# A nanobody against an ester cyclase from the SAR202 cluster

The nanobody covered a largely nonpolar surface of an ester cyclase from the SAR202 cluster, where two helical stretches lie among loops containing proline and glycine. Nothing was tested at the bench, so all structures and changes in binding described here are computed.

Target sequence: MSEENKAIARRWNRIFEGQASEADAIIAPNIVYHDAPPGIPAGPEGVKAWAAMFEPLAGMRVEDEFYIAEGDIVIGRFVGKATHSNEFTGVPATGNQISVSGVNIFRISGGKIVEHWVNYDAMGLMQQIGAIPDSG

Starting nanobody: QVQLQESGGGLVQAGGSLRLSCAASGSTFGIFLMGWYRQAPGKQRELVAHSFGRDITYYADSVKGRFTISRDNAKNTVYLQMNSLKPEDTAVYYCNAVRMNPFGGYDEYWGQGTQVTVSS

Modelled complex:
């Protein structure tokens, strides 16, 4: 149960690495995205659209650091890595290596993700791509 | 802050075409999504189309194959080409933009709207 749920949670990260079809297998039609951008589609199509936002960042990898599971909740710490090799969010390419940590939280029922939360270092991301100044 | 200015609305006969434009100005860095919603009299505002990143688009089922969203990132402008217009497309069309903020959330901005009227 908990190891099966952790395996489901690991597949979430593969969607952001470009394996969009994973969404059809692991995302419930009635998923609640608590922290997604406004206006993304319902269900599995939502995370596909969300992952597509990061398409301009080359070589996206999401490293799984560790997972904790209790009941139907899985918590996973990750580090997202990519290269800023294309225009992203209106910011010209810098060539910078991107490394941003975060935490995903999943509720899993019937082998599918029914709820998702995320917190990540958004300020670090924006600084690394040059969208805002580095901290002084 | 981001300001959005729509243009290109008007009156057109059924079967006709219109092209809407929306220019973003102000603090536009971090905008990753621009798009269009519409609201007909007495109805809820509904999504028409979104443009994500460079080439990713999403369309409401009611407009697929007839409407095309496109984006000029150098001008921070999004366009909606509306072909084969139907009376059911009559609405105020609103430009929408979503910007990442450094606190892990999103800022959402709306234009004032442009009227599209399709006569039968």

Residues are numbered sequentially along each chain, not by an antibody scheme. Each step made one or more swaps in the parent, the best design up to that point, and was compared with it.

## The binder's loops and the target's helices

The first step, F103→R in CDR3, was predicted to be harmless. Phenylalanine had only grazed target A122 and M123, and arginine grazed just A122. A side chain so lightly engaged could apparently take a charge without consequence. The parent was kept.

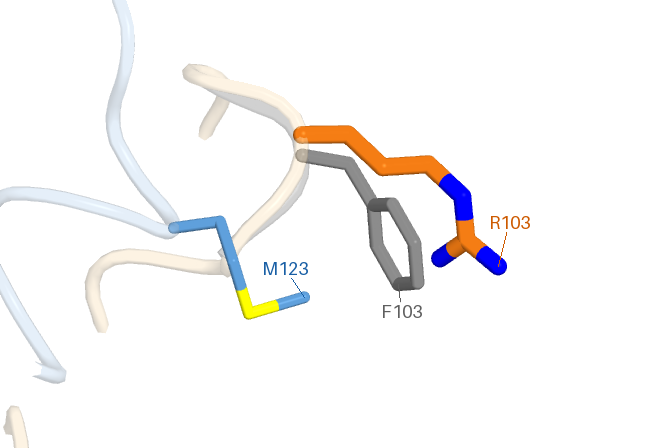
The binder's F103→R swap near target M123, with the old side chain gray, the new one orange and target residues blue. Only one of the repeated predictions is pictured each time, with dashes for its possible hydrogen bonds; some don't hold up in repeat predictions, and the text doesn't count them.

Combining I56→F, P102→H and F103→E also left computed binding about level, and the parent stayed. In CDR2, the larger F56 spread from target A52 onto K48 and A49. In CDR3, histidine gave up proline's backbone hydrogen bond to target M123 and its packing on M123 and M126, while E103 found no steady partner. Binder F29 also left target I132. Gains and losses may have cancelled, or none mattered much.

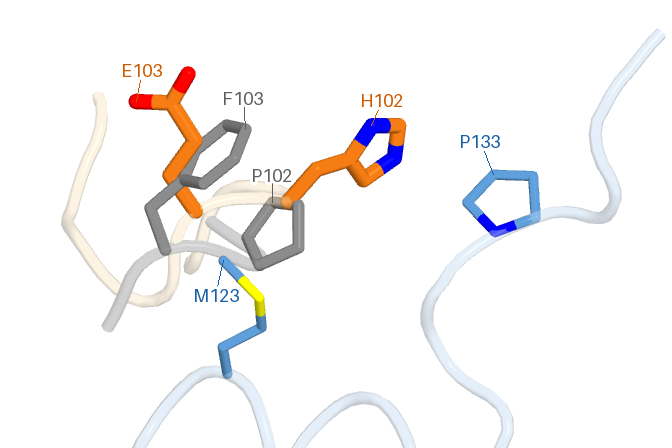
P102→H and F103→E near target M123 and P133, with the old binder superimposed on the new pose.

With M100→Y and Y106→M, both in CDR3, computed binding went down sharply, and the pair was dropped. The variant could not be placed reliably on the target. In the parent, Y106 had lain against target A36, P37 and P38, and M100 had lightly touched a hydrophobic patch including target M53, F54, F88 and L125. Losing a ring against the prolines, or forcing a polar-tipped one into that patch, could each have been responsible.

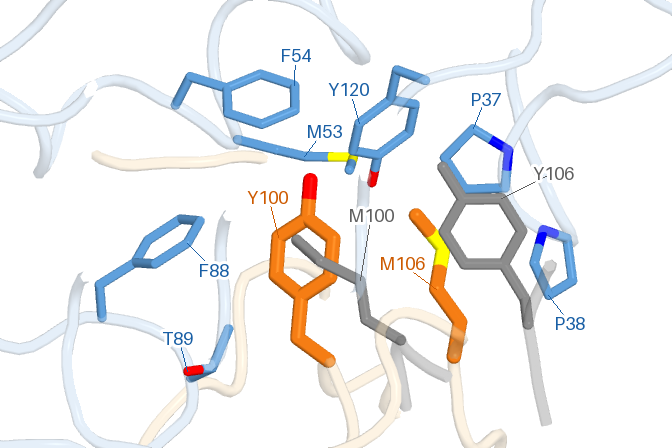
M100→Y and Y106→M with target P37, P38, M53, F54, F88, T89 and Y120.

G30→Y with P102→I made a poorer predicted binder and was set aside. In CDR1, tyrosine packed on target T89, V91 and A131, but glycine's backbone hydrogen bond to T89 was gone. I102 lost the bond to target M123 and only brushed the methionines. Since a similar loss at 102 had been tolerated with histidine, suspicion fell on position 30, though neither swap was tried alone.

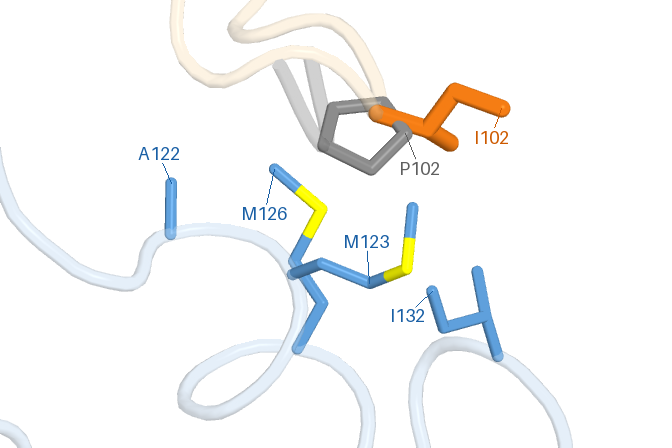
P102→I beside target A122, M123, M126 and I132.

I56→L on its own made no real difference to predicted binding. Leucine kept the contact with target A52 and added A49. As with phenylalanine earlier, covering more of this helix brought no evident gain, and the parent remained.

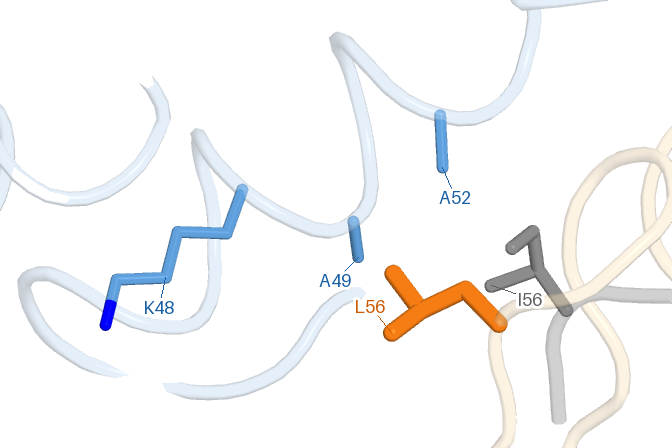
I56→L beside target K48, A49 and A52.

## CDR1, CDR3 and the target's loops

The next step, I31→N, F52→L and G104→L, was predicted to be harmful and was discarded. Each new side chain found partners: N31 on target P56, L52 on target A49, A52 and M53, and L104 on target Y120, A122 and L125. However, the binder shifted, so that its F29 left target A131 and I132 and its G30 lost the bond to target T89. The new packing seemed not to repay the altered fit.

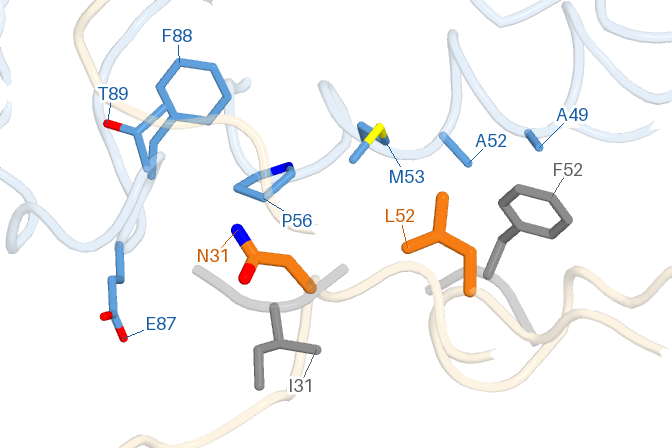
F52→L and I31→N with target A49, A52, M53, P56, E87, F88 and T89, the old binder overlaid on the new pose.

Computed binding went up with L33→Y and Y106→W, and this variant became the parent. Leucine had hardly reached target P38, whereas Y33 hydrogen-bonded to its backbone and packed on target M53. W106 preserved the packing on target A36 through P38 and added a bond to the D35 backbone. Binder F32 traded target P37 for F54, F88 and T89. Both new rings offer a flat face and a hydrogen-bond donor, which plausibly suits a nonpolar surface with exposed carbonyls, but their shares of the gain were not separated.

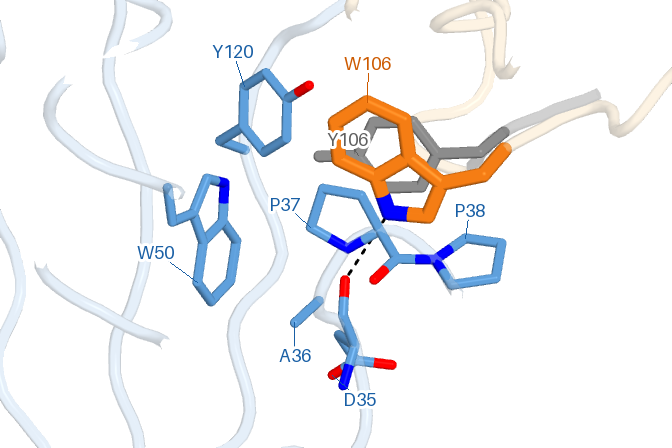
Y106→W with target D35, A36, P37, P38, W50 and Y120.

Y58→I with M100→F was harmless in the prediction but did not displace the parent. I58 rested on target P41, as tyrosine had. F100 kept methionine's contacts with target L125 and M126 and added Y120 and A122. A ring could therefore fit at 100, so aromatic bulk alone seemed an unlikely explanation for the earlier loss with tyrosine.

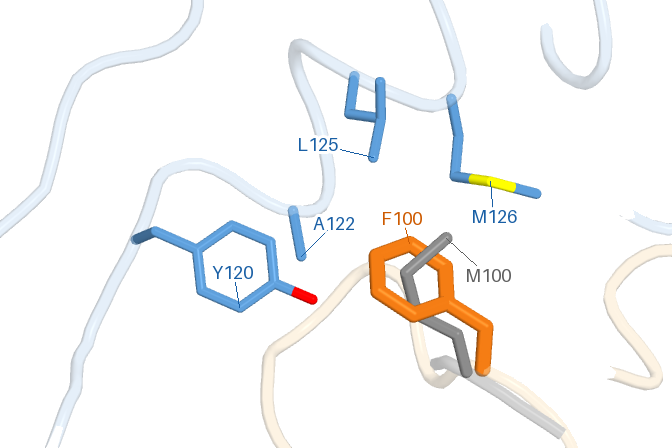
M100→F among target Y120, A122, L125 and M126.

The single swap I31→A gave a better predicted binder and was carried forward. Alanine itself only skimmed target T89 and G90, much as isoleucine had skimmed T89, but its surroundings rearranged. Binder G30 moved its backbone bond from target T89 to G90, binder Y33 now bonded to the target M53 backbone, and binder F52 reached target G39. Binder F32 let go of target M53 and F54. Removing a branched side chain probably let CDR1 settle more comfortably.

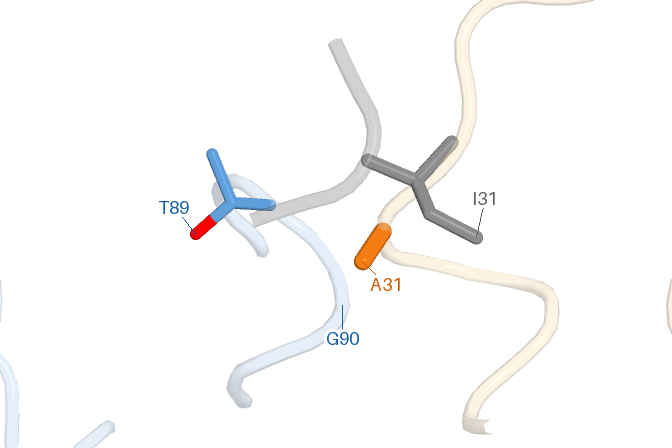
I31→A next to target T89 and G90.

F103→R, repeated on this parent, again left computed binding essentially unchanged and was not retained. Arginine brushed target A122 and lost phenylalanine's faint touch on M123. Binder Y58 picked up target E45, to no apparent effect.

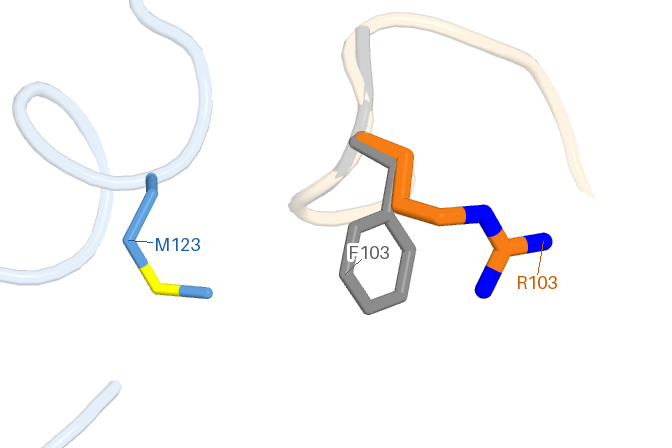
F103→R near target M123.

Computed binding went down with G30→R and Y33→F, so the parent stood. R30 packed on target G90 in place of glycine's backbone bond. F33 lay on target P37 and M53 but had no hydroxyl to offer the M53 backbone, and binder F52 lost target G39. Either missing hydrogen bond could have accounted for the decline.

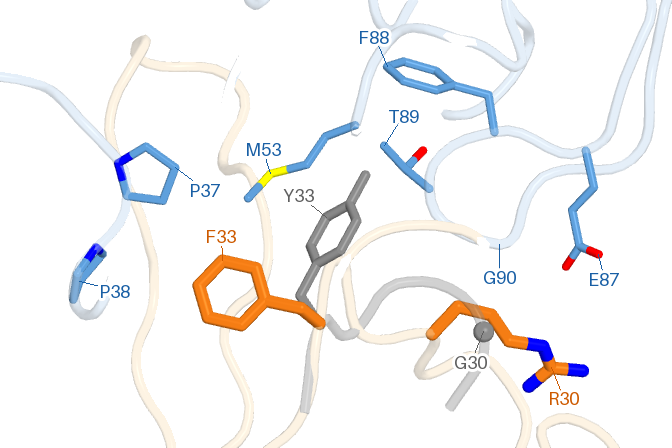
Y33→F and G30→R with target P37, P38, M53, E87, F88, T89 and G90.

Y33→M together with P102→S was likewise predicted to be harmful and was not kept. M33 packed on target P37 and M53 without tyrosine's hydrogen bond. S102 preserved the backbone bond to target M123 but packed only on M126, losing M123 and I132. Binder H50 gained a bond to target G39, while binder G30 lost its bond to target G90. The result again suggested a role for the hydroxyl at 33, although serine may have contributed.

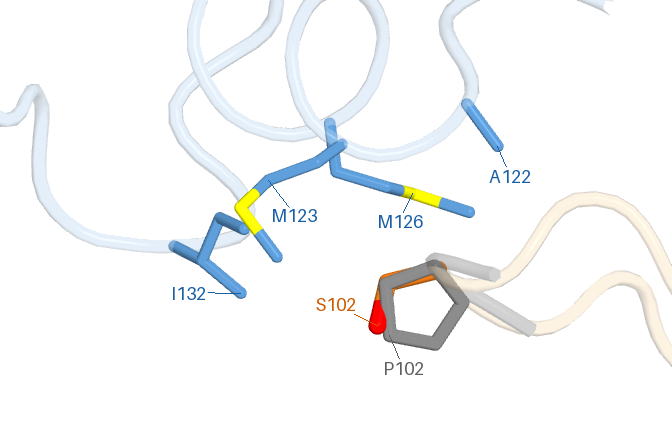
P102→S beside target A122, M123, M126 and I132.

## CDR2 and the target's G39–P41 loop

F52→Y, I56→V and F103→R were predicted to be helpful as a set, and all three entered the parent. Y52 kept phenylalanine's packing on target G39, I40, A49 and M53, added P41, and hydrogen-bonded to the G39 backbone. Its own backbone bonded to that of target M53. V56 stayed on target A52, and R103 remained peripheral.

Elsewhere, binder framework residue L47 met target P41 and binder M100 formed a backbone bond to target T89. The backbone bonds from binder G30 and P102 disappeared, so neither seemed indispensable. Given the earlier neutral results at 56 and 103, tyrosine was the likeliest source of the gain, though it was not isolated.

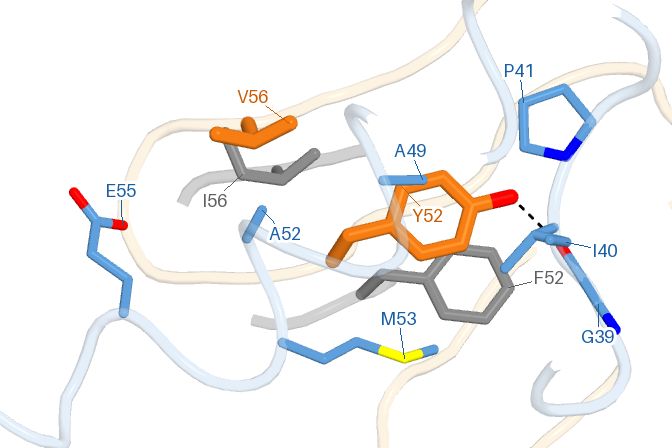
F52→Y and I56→V with target G39, I40, P41, A49, A52, M53 and E55.

F29→T, Y52→R and W106→T produced a far poorer predicted binder, which was rejected. No dependable pose emerged. F29 had no steady contact by then, but Y52 had bridged the target's loop and helix, and W106 had covered target P37, P38, M53 and F54. A charged chain and a small polar one were presumably poor substitutes for rings on such nonpolar ground.

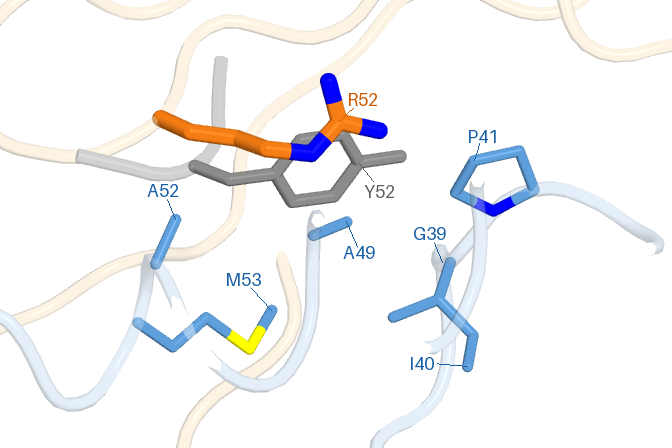
Y52→R with target G39, I40, P41, A49, A52 and M53, the variant superimposed on the earlier design's pose.

Computed binding also went down steeply with R54→T, N96→H and P102→S, and none was kept. All three old residues had touched the target only lightly. T54 and S102 actually gained hydrogen bonds involving backbone atoms, to target E55 and M123 respectively, while H96 grazed target P38 instead of G39. Binder M100 lost its bond to target T89, and binder W106 lost target F54. These contacts hardly explained so large a drop. Replacing proline may have loosened CDR3, though histidine there had been tolerated.

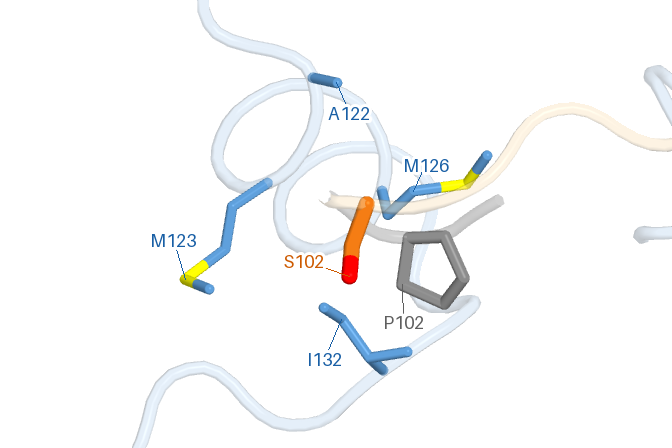
P102→S near target A122, M123, M126 and I132, with the old binder overlaid on the new pose.

## The flank of CDR3 and the surface around target P41

D107→E was predicted to be harmless, and the parent was unchanged. Neither acid made a steady contact with the target, so the extra methylene had little to act on.

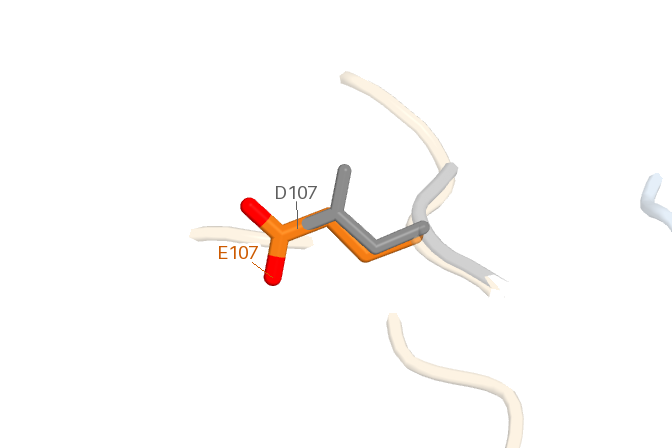
D107→E in the binder, with no target residue near enough to draw.

Y58→F similarly held computed binding steady and was not adopted. Phenylalanine packed on target P41 and E45 just as tyrosine had. Taken with the earlier isoleucine, this suggested that position 58 supplied nonpolar contact and had no need of a hydroxyl.

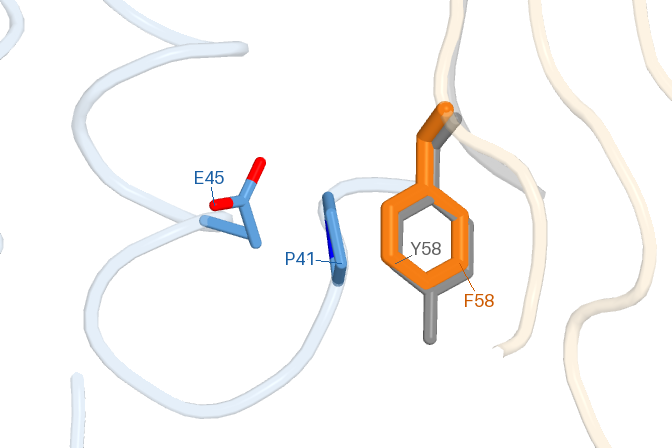
Y58→F against target P41 and E45.

F29→L, Y33→F and Y52→V gave a poorer predicted binder, leaving the parent in place. Position 29 still had no steady partner. F33 packed more widely, on target P37, I40, A49 and M53, but lost the bond to M53. V52 touched only the helix, at target A49, A52 and M53, abandoning the G39–P41 loop and both hydrogen bonds. The binder shifted, and new bonds from its T28 and H50 to target E87 and G39 apparently could not make up for the tyrosines.

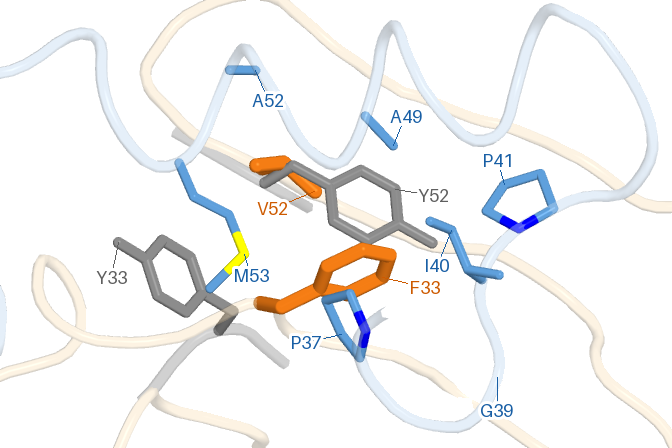
Y52→V and Y33→F with target P37, G39, I40, P41, A49, A52 and M53.

## The design and what the target wants

The best design carried I31→A, L33→Y, F52→Y, I56→V, F103→R and Y106→W. It was a far better predicted binder than the start, with a confidently modelled interface.

Final nanobody: QVQLQESGGGLVQAGGSLRLSCAASGSTFGAFYMGWYRQAPGKQRELVAHSYGRDVTYYADSVKGRFTISRDNAKNTVYLQMNSLKPEDTAVYYCNAVRMNPRGGWDEYWGQGTQVTVSS

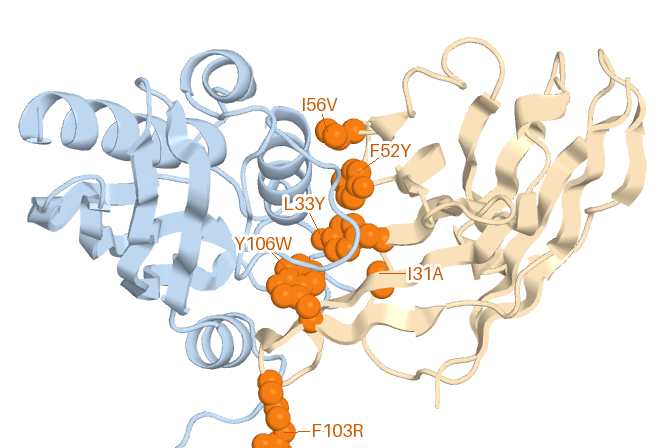
The whole final complex, with the target pale blue, the binder pale orange and side chains that differ from the start as orange spheres.

The predictions favored aromatic side chains over the target's P37–P41 loop and the neighboring helix. Binder Y33 and Y52 paired packing with hydrogen bonds to the backbone of target M53 and G39, and W106 covered target P37, P38, M53 and F54. Every variant that replaced either tyrosine, or removed the ring at 106, fared worse, although each also carried other swaps.

Around this core, the predictions favored a small residue at binder position 31 beside target T89, the only gain traced to a single swap. Position 100 suited a hydrophobic side chain, with methionine lying on target F54, F88, T89 and M126 and phenylalanine also tolerated. Binder V98 and E108 on target P38, and L47 on target P41, completed the contact. Positions 56 and 58 accepted several nonpolar side chains, and 103 and 107 seemed indifferent to the swaps tried.

On evidence from combined swaps, the predictions argued against bulky residues at binder position 30, serine at 102, and small or charged replacements for the central rings. Extra packing at the margins did not by itself raise computed binding. The modelled preference was for rings that covered the target's prolines and M53 while tyrosine hydroxyls reached its exposed backbone.